Client: The target is a Helicobacter mobilization protein, or possibly one domain of it: MGNKSSLNFKPTKLNIQPYHNDRSIKPYYVLKSGGLGVECNRSGQEALALRDSIVSKATQDYKKHVGQSFQAKSYLWSAVVNIKPDTTMQDLERLATHFNTKYGFQCYQIAIHRDEGHIDDEGKEQINQHAHLEFVTLDSVTGKTDTKDAR

The starting design is a 90-residue minibinder: GQEEMDRALDGLDAGALDIARRILEGFRNPSDEAFRRLKRDFRRLKAAFEEVEAEIDDYPEHQNDFELMKDYMNSLAYNIDRLEREMRRQ

A model of the two together, with the target as the first chain:
């Protein structure tokens, strides 16, 4: 799979990202040819619905566990990872499961993008192969923001 | 202040999502009237985006979200053009 230096986490609250990820709203910068294609395990609409369900349950669990309304910031995170041509969705699902088991992160969308890059001076497509994993970082059991040594 | 910038970015996000869903509906069920309203509403959203752009340098903690929103605005414009081309082929 990718190594730690190839994985980049950033917080995000933007609702349009999952539609970019599944290419239903095609980014302006994708290759006209479509490159080597894309693969997405959940449509943008399905991803947002799952995300909202996860957040709703986590905030309810937090209130029940602590007795107060949830106040955490920055619990929606987007990961970008460089991938190899032979990286599969199953590989990325295993990676998402690893983050869930170790840190309680809950992945609601995985997208493989092989449709980005540039045309070099010789006219060849140079594909920039990446994957996106979208996470809720609230603990699936308690609803707490993940503070367990994850960062 | 910070709360006003947060609300502005939330508004842009909500507006962008609305435009995106209407683009998708336009590909499924083309309508000249819906497309004219879509273009008008996108111009309004773009004007709101430009107001945020004029002030965003004062809000460093919002820079990442702003840059993502800028990419999304460009992508929405691109997809509105795609929808228009599809409609003209009929």
């Amino acid at each position: 799979m990718g190594n730690k230096s190839s994985l980049n986490f950033k917080p995000t609250k933007l609702n349009i990202q999952p539609y970019h990820n599944d290419r239903s709203i095609k980014p302006y910068y994708v290759l006209k040819s479509g490159g080597l294609g894309v693969e997405c395990n959940r449509s943008g609409q399905e991803a947002l619905a799952l995300r909202d369900s996860i957040v709703s349950k986590a905030t309810q669990d937090y209130k029940k566990h602590v007795g107060q309304s949830f106040q955490a910031k920055s619990y929606l995170w987007s990961a970008v990872v460089n991938i190899k041509p032979d990286t599969t969705m199953q590989d990325l699902e295993r990676l998402a499961t690893h983050f869930n088991t170790k840190y309680g992160f809950q992945c609601y969308q995985i997208a493989i993008h092989r449709d980005e890059g540039h045309i070099d001076d010789e006219g060849k497509e140079q594909i920039n192969q990446h994957a996106h994993l979208e996470f809720v970082t609230l603990d699936s059991v308690t609803g707490k923001t993940d503070t367990k040594d994850a960062r | 202040g910070q709360e006003e910038m947060d609300r502005a970015l939330d508004g842009l996000d909500a507006g962008a999502l609305d435009i995106a869903r209407r683009i998708l509906e336009g590909f499924r069920n083309p309508s000249d009237e819906a497309f004219r309203r879509l273009k008008r509403d996108f111009r309004r959203l773009k004007a709101a985006f430009e107001e945020v752009e004029a002030e965003i340098d004062d809000y460093p903690e919002h820079q990442n979200d702003f840059e993502l929103m800028k990419d999304y605005m460009n992508s929405l414009a691109y997809n509105i053009d795609r929808l228009e081309r599809e409609m003209r082929r009929q």

Where do they meet?

Consultant: All structures and binding effects here are predicted, not measured. The site runs from target Lys10 to Tyr29, covering a short helix and its flanking loops. Binder helix 1 sets Asp6 and Asp10 against target Lys13, while helix 3 lies across target Leu14, Ile16, His20 and the loop from Ile25 to Tyr28.

Client: What's the predicted effect of S75T on binding?

Consultant: Strongly positive, so this design becomes the current lead. In helix 3, Ser75 hydrogen-bonds to target His20 and the Tyr28 backbone. Threonine gives up those bonds, keeps touching target Pro27 and reaches Ile25. Its extra methyl group probably suits that nonpolar patch. Binder Asp13 also gains a hydrogen bond to the target's Ile16 backbone.

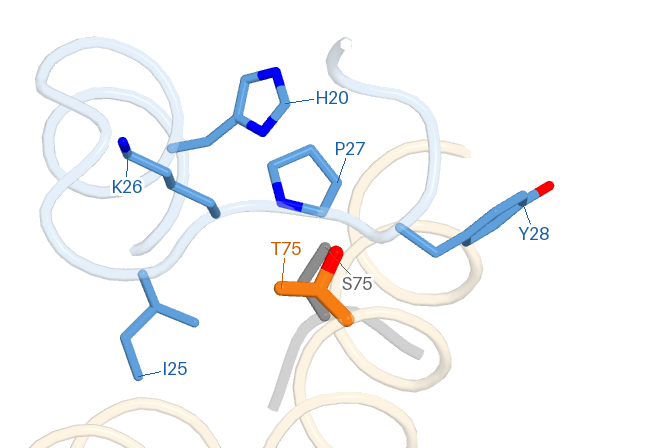
S75T, with the old side chain gray, the new one orange, and target His20, Ile25, Pro27 and Tyr28 blue. These views use one predicted model apiece and draw its polar contacts as dashes; the text goes by what most predictions agree on, which may be fewer bonds.

Client: Verdict on T75E?

Consultant: Detrimental, as modelled. Glutamate still touches target Ile25 and Pro27 and hydrogen-bonds to His20, but binder Asp6 loses its salt bridge with target Lys13. Placing a charge against nonpolar side chains may cost more than the hydrogen bond returns.

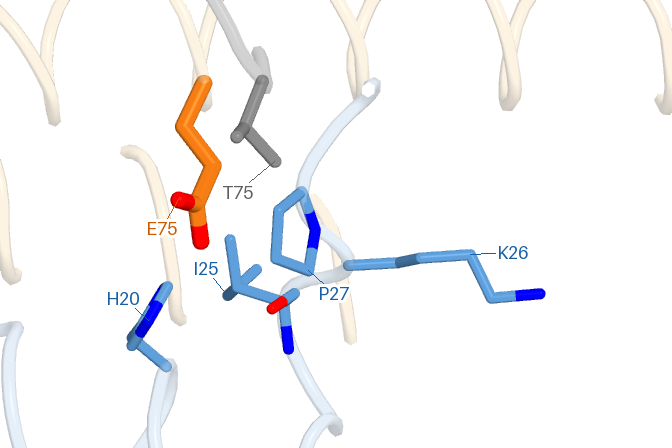
T75E beside target His20, Ile25, Lys26 and Pro27.

Client: Would T75W be preferred over the current lead?

Consultant: No, the lead is predicted to bind far better. Tryptophan adds contacts with target Ile16, His20 and the Ile25 backbone, yet binder Leu68 comes off target Gln17, and binder Met69 off target Ile16. The bulky ring seems to disturb how helix 3 sits.

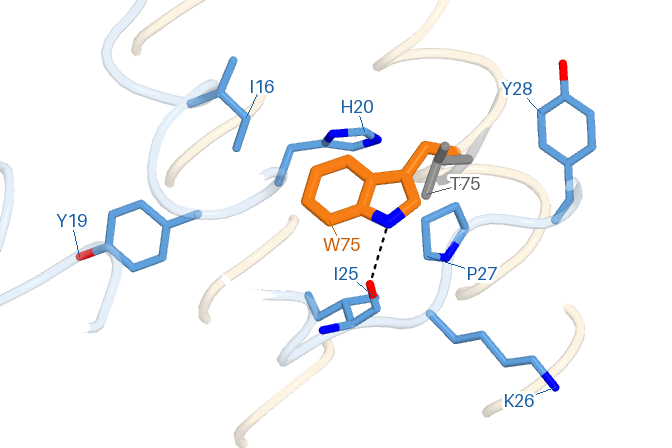
T75W among target Ile16, His20, Ile25 and Pro27.

Client: What does D65W do to predicted binding?

Consultant: Its effect is strongly negative. Asp65, in helix 3, hydrogen-bonds to target Thr12 and the Lys13 backbone. Tryptophan keeps the backbone bond but loses Thr12, and the salt bridges from binder Asp6 and Asp10 to target Lys13 disappear. A large ring probably fits this loop less well than a carboxylate.

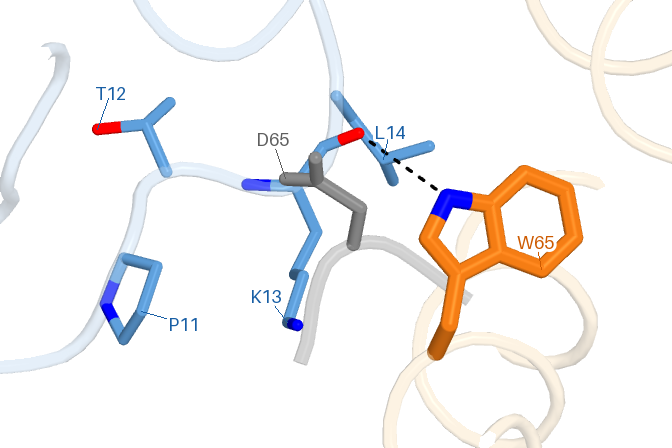
D65W beside target Thr12, Lys13 and Leu14.

Client: Your verdict on D13K?

Consultant: Highly detrimental in the prediction. Asp13, in helix 1, hydrogen-bonds to the backbone of target Asn15 and Ile16, presumably through their NH groups. A lysine side chain cannot accept such bonds. It meets target Lys13 instead, the binder shifts position, and the salt bridges to that residue break. Charge repulsion may contribute.

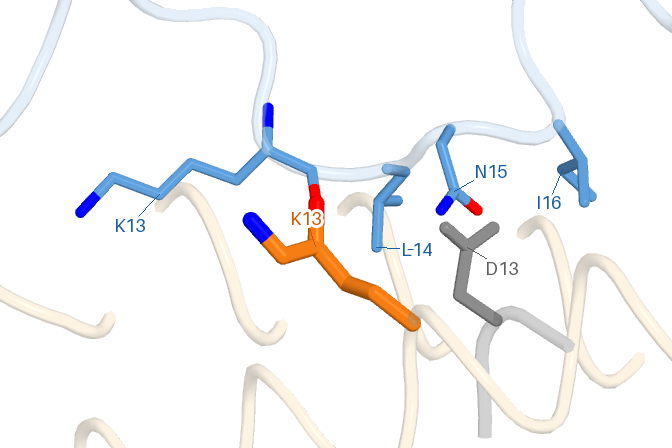
D13K with target Lys13, Leu14, Asn15 and Ile16.

Client: Would D65E engage the target better than the current lead?

Consultant: No, it is expected to bind far worse. Glutamate keeps the charge but only rests against target Lys13, losing the hydrogen bonds to that backbone and Thr12, along with the Leu14 contact. In this design, the longer side chain apparently fails to reproduce aspartate's hold on the loop.

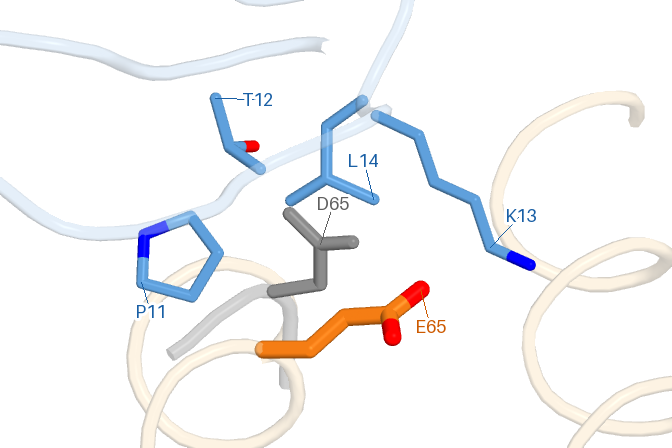
D65E beside target Thr12, Lys13 and Leu14.

Client: What's the computed effect of Y72F?

Consultant: Neutral. Tyr72, in helix 3, lies against target Ile16 and His20. Phenylalanine keeps both and adds target Tyr19 and Ile25, while binder Leu17 loses target Asn15 and Ile16. The hydroxyl looks dispensable, but removing it brings no advantage, so tyrosine stays.

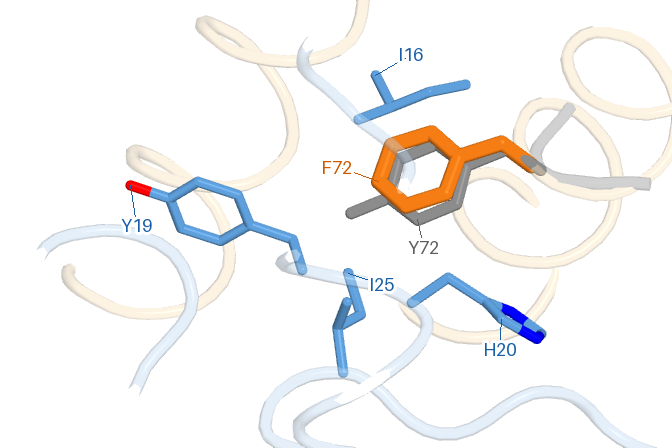
Y72F among target Ile16, Tyr19, His20 and Ile25.

Client: Verdict on A20D?

Consultant: Detrimental to predicted binding. Ala20, in helix 1, sits against target Ile25. Aspartate only grazes that residue, and binder Leu24 loses touch with it. A charge held so near the backbone is probably a poor neighbor for isoleucine.

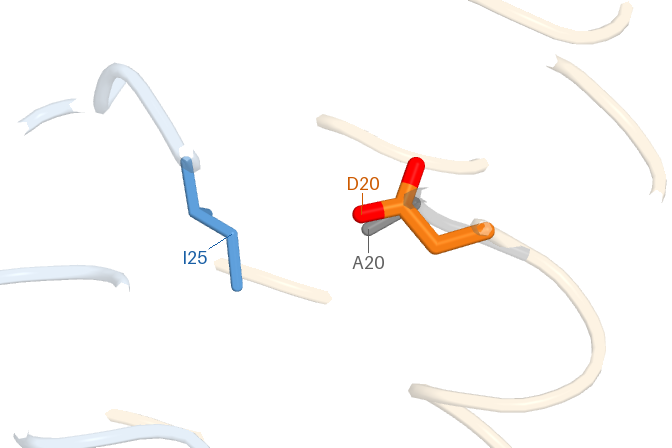
A20D next to target Ile25.

Client: Would T75G be preferred over the current lead?

Consultant: No, the lead's modelled binding is far better. Glycine has no side chain to cover target Ile25 and Pro27, and merely brushes Lys26. It may also loosen the helix. Alongside serine, glutamate and tryptophan, this suggests the position needs a compact side chain with some nonpolar surface.

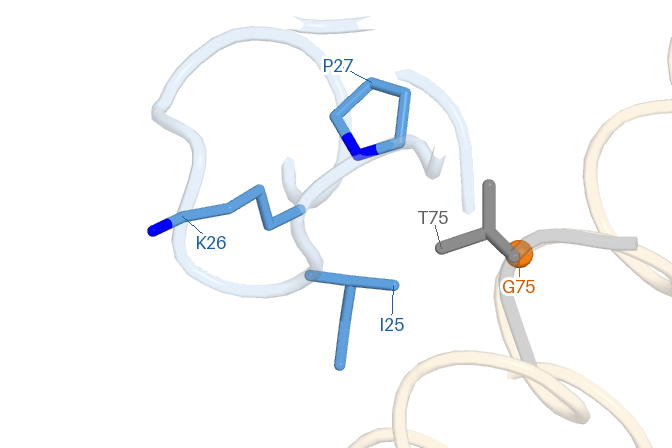
T75G beside target Ile25, Lys26 and Pro27.

Client: What's the expected effect of A20R on binding?

Consultant: Positive, and the current lead now carries S75T/A20R. Arginine keeps alanine's contact with target Ile25, adds Tyr19 and hydrogen-bonds to Ser24, with other contacts unchanged. Unlike aspartate, it can plausibly lay a hydrocarbon stem along the nonpolar surface and carry its charge out to a polar partner.

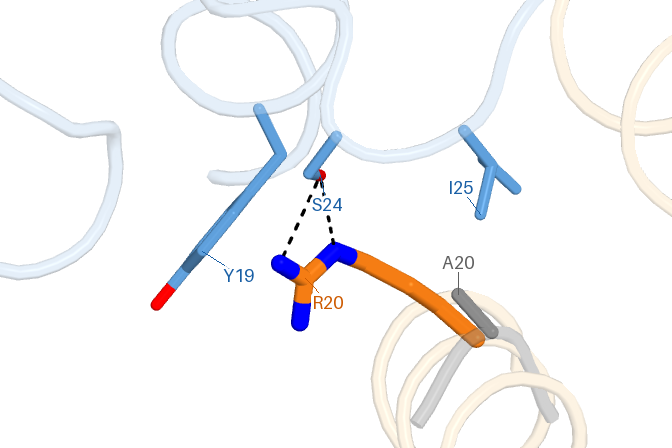
A20R with target Tyr19, Ser24 and Ile25.

Client: And the verdict on L24I?

Consultant: Neutral, as computed, so Leu24 stays. At this helix 1 position, leucine and isoleucine both touch target Ile25, and no other contact changes. Either branching pattern seems to serve.

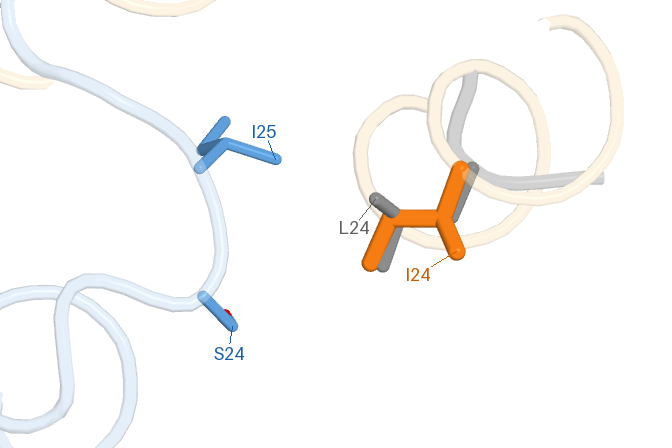
L24I near target Ser24 and Ile25.

Client: Would Y72N be preferred for engaging the target?

Consultant: No; neither it nor the current lead is predicted to bind better. Asparagine keeps target Ile16 and exchanges the His20 contact for a hydrogen bond to Gln17. That bond may offset lost packing, including that of binder Leu68 and Met69 against target Ile16.

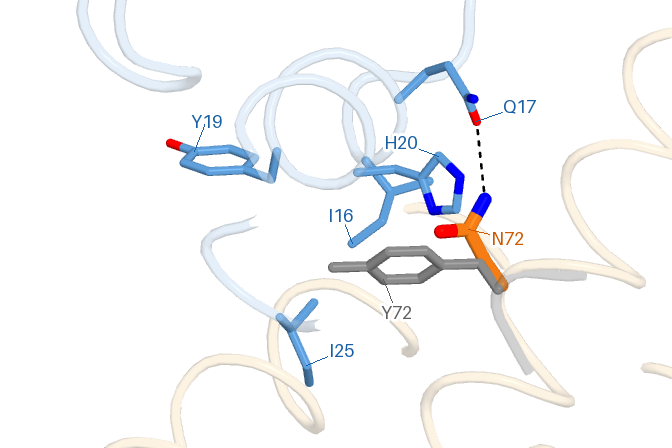
Y72N among target Ile16, Gln17 and His20.

Client: What's the modelled effect of Y72L?

Consultant: Strongly negative. Leucine keeps target Ile16 and trades His20 for Ile25. Binder Asp6 loses its salt bridge, and binder Arg20 comes off target Tyr19. Losing the ring cannot be the whole reason, since asparagine is tolerated, and the local contacts don't explain so large a drop.

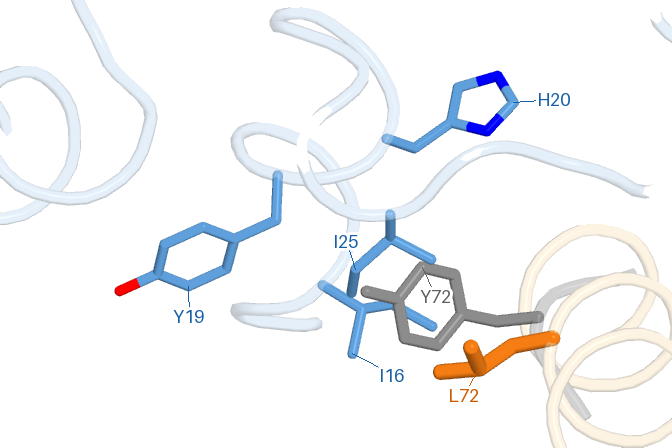
Y72L among target Ile16, Tyr19, His20 and Ile25.

Client: Verdict on N64D?

Consultant: Neutral in the prediction, so Asn64 stays. This helix 3 residue touches target Lys10 and hydrogen-bonds to the Pro11 backbone. Aspartate keeps the contact but cannot donate that bond, and no salt bridge with the lysine appears despite their opposite charges.

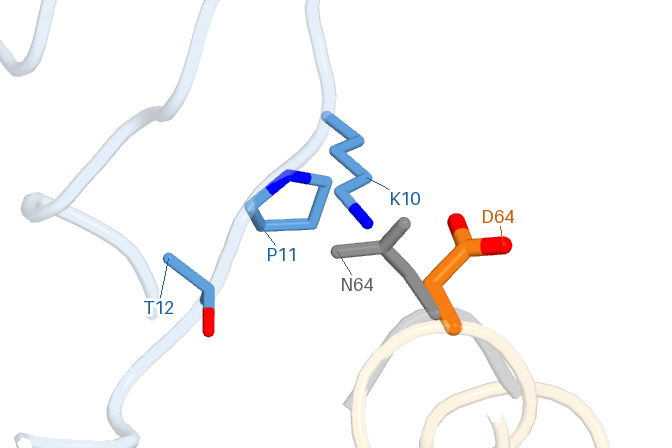
N64D beside target Lys10, Pro11 and Thr12.

Client: Would L68T be preferred over the current lead?

Consultant: No, they are expected to bind about equally. Leu68, in helix 3, touches target Leu14, Ile16 and Gln17. Threonine loses only Gln17, which suggests the nonpolar contacts matter more and a smaller side chain can supply them.

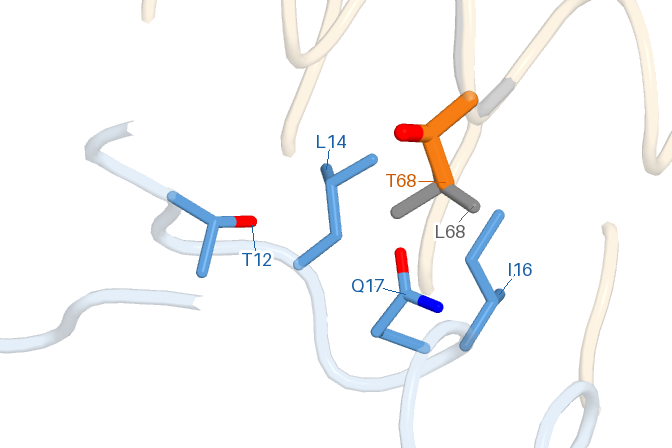
L68T with target Leu14, Ile16 and Gln17.

Client: What's the predicted effect of D65E with Arg20 in the binder?

Consultant: Neutral, and it isn't carried forward. Here glutamate keeps aspartate's hydrogen bonds to target Thr12 and the Lys13 backbone, plus the Leu14 contact. Its earlier poor showing therefore probably reflects losing those interactions more than length itself. The contacts don't reveal why A20R makes this difference.

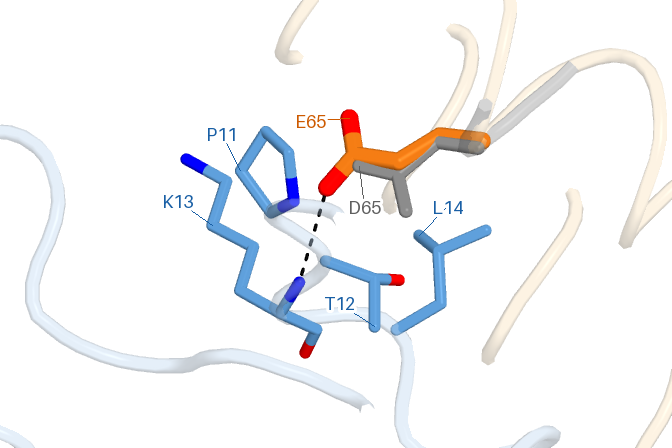
D65E with target Pro11, Thr12, Lys13 and Leu14.

Client: Which design is best overall?

Consultant: S75T/A20R, which is predicted to bind far better than the starting design. Its sequence is: GQEEMDRALDGLDAGALDIRRRILEGFRNPSDEAFRRLKRDFRRLKAAFEEVEAEIDDYPEHQNDFELMKDYMNTLAYNIDRLEREMRRQ

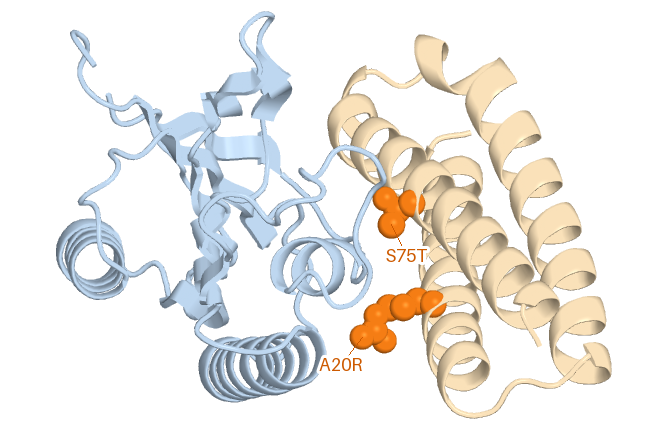
The final complex, with the target pale blue, the binder pale orange, and binder Arg20 and Thr75 as orange spheres.

Client: So what does this target want from a binder?

Consultant: The predictions favor close packing around target Ile25 and Pro27. At binder position 75 that means threonine over serine, glycine, glutamate or tryptophan, even where those offer extra hydrogen bonds. At position 20 they favor arginine, which reaches target Tyr19 and Ser24, and disfavor aspartate.

Along target Thr12 to Ile16, they favor acidic side chains that hydrogen-bond to the backbone. Keep binder Asp13 rather than lysine, and keep Asp65, where tryptophan fares badly and glutamate depends on context. Binder Asp6 and Asp10 supply salt bridges to target Lys13, though no edit tests them directly.

Binder positions 24, 64 and 68 tolerate isoleucine, aspartate and threonine respectively, without predicted gain. Position 72 accepts tyrosine, phenylalanine or asparagine, but leucine is best avoided, so hydrophobicity alone is a poor guide there.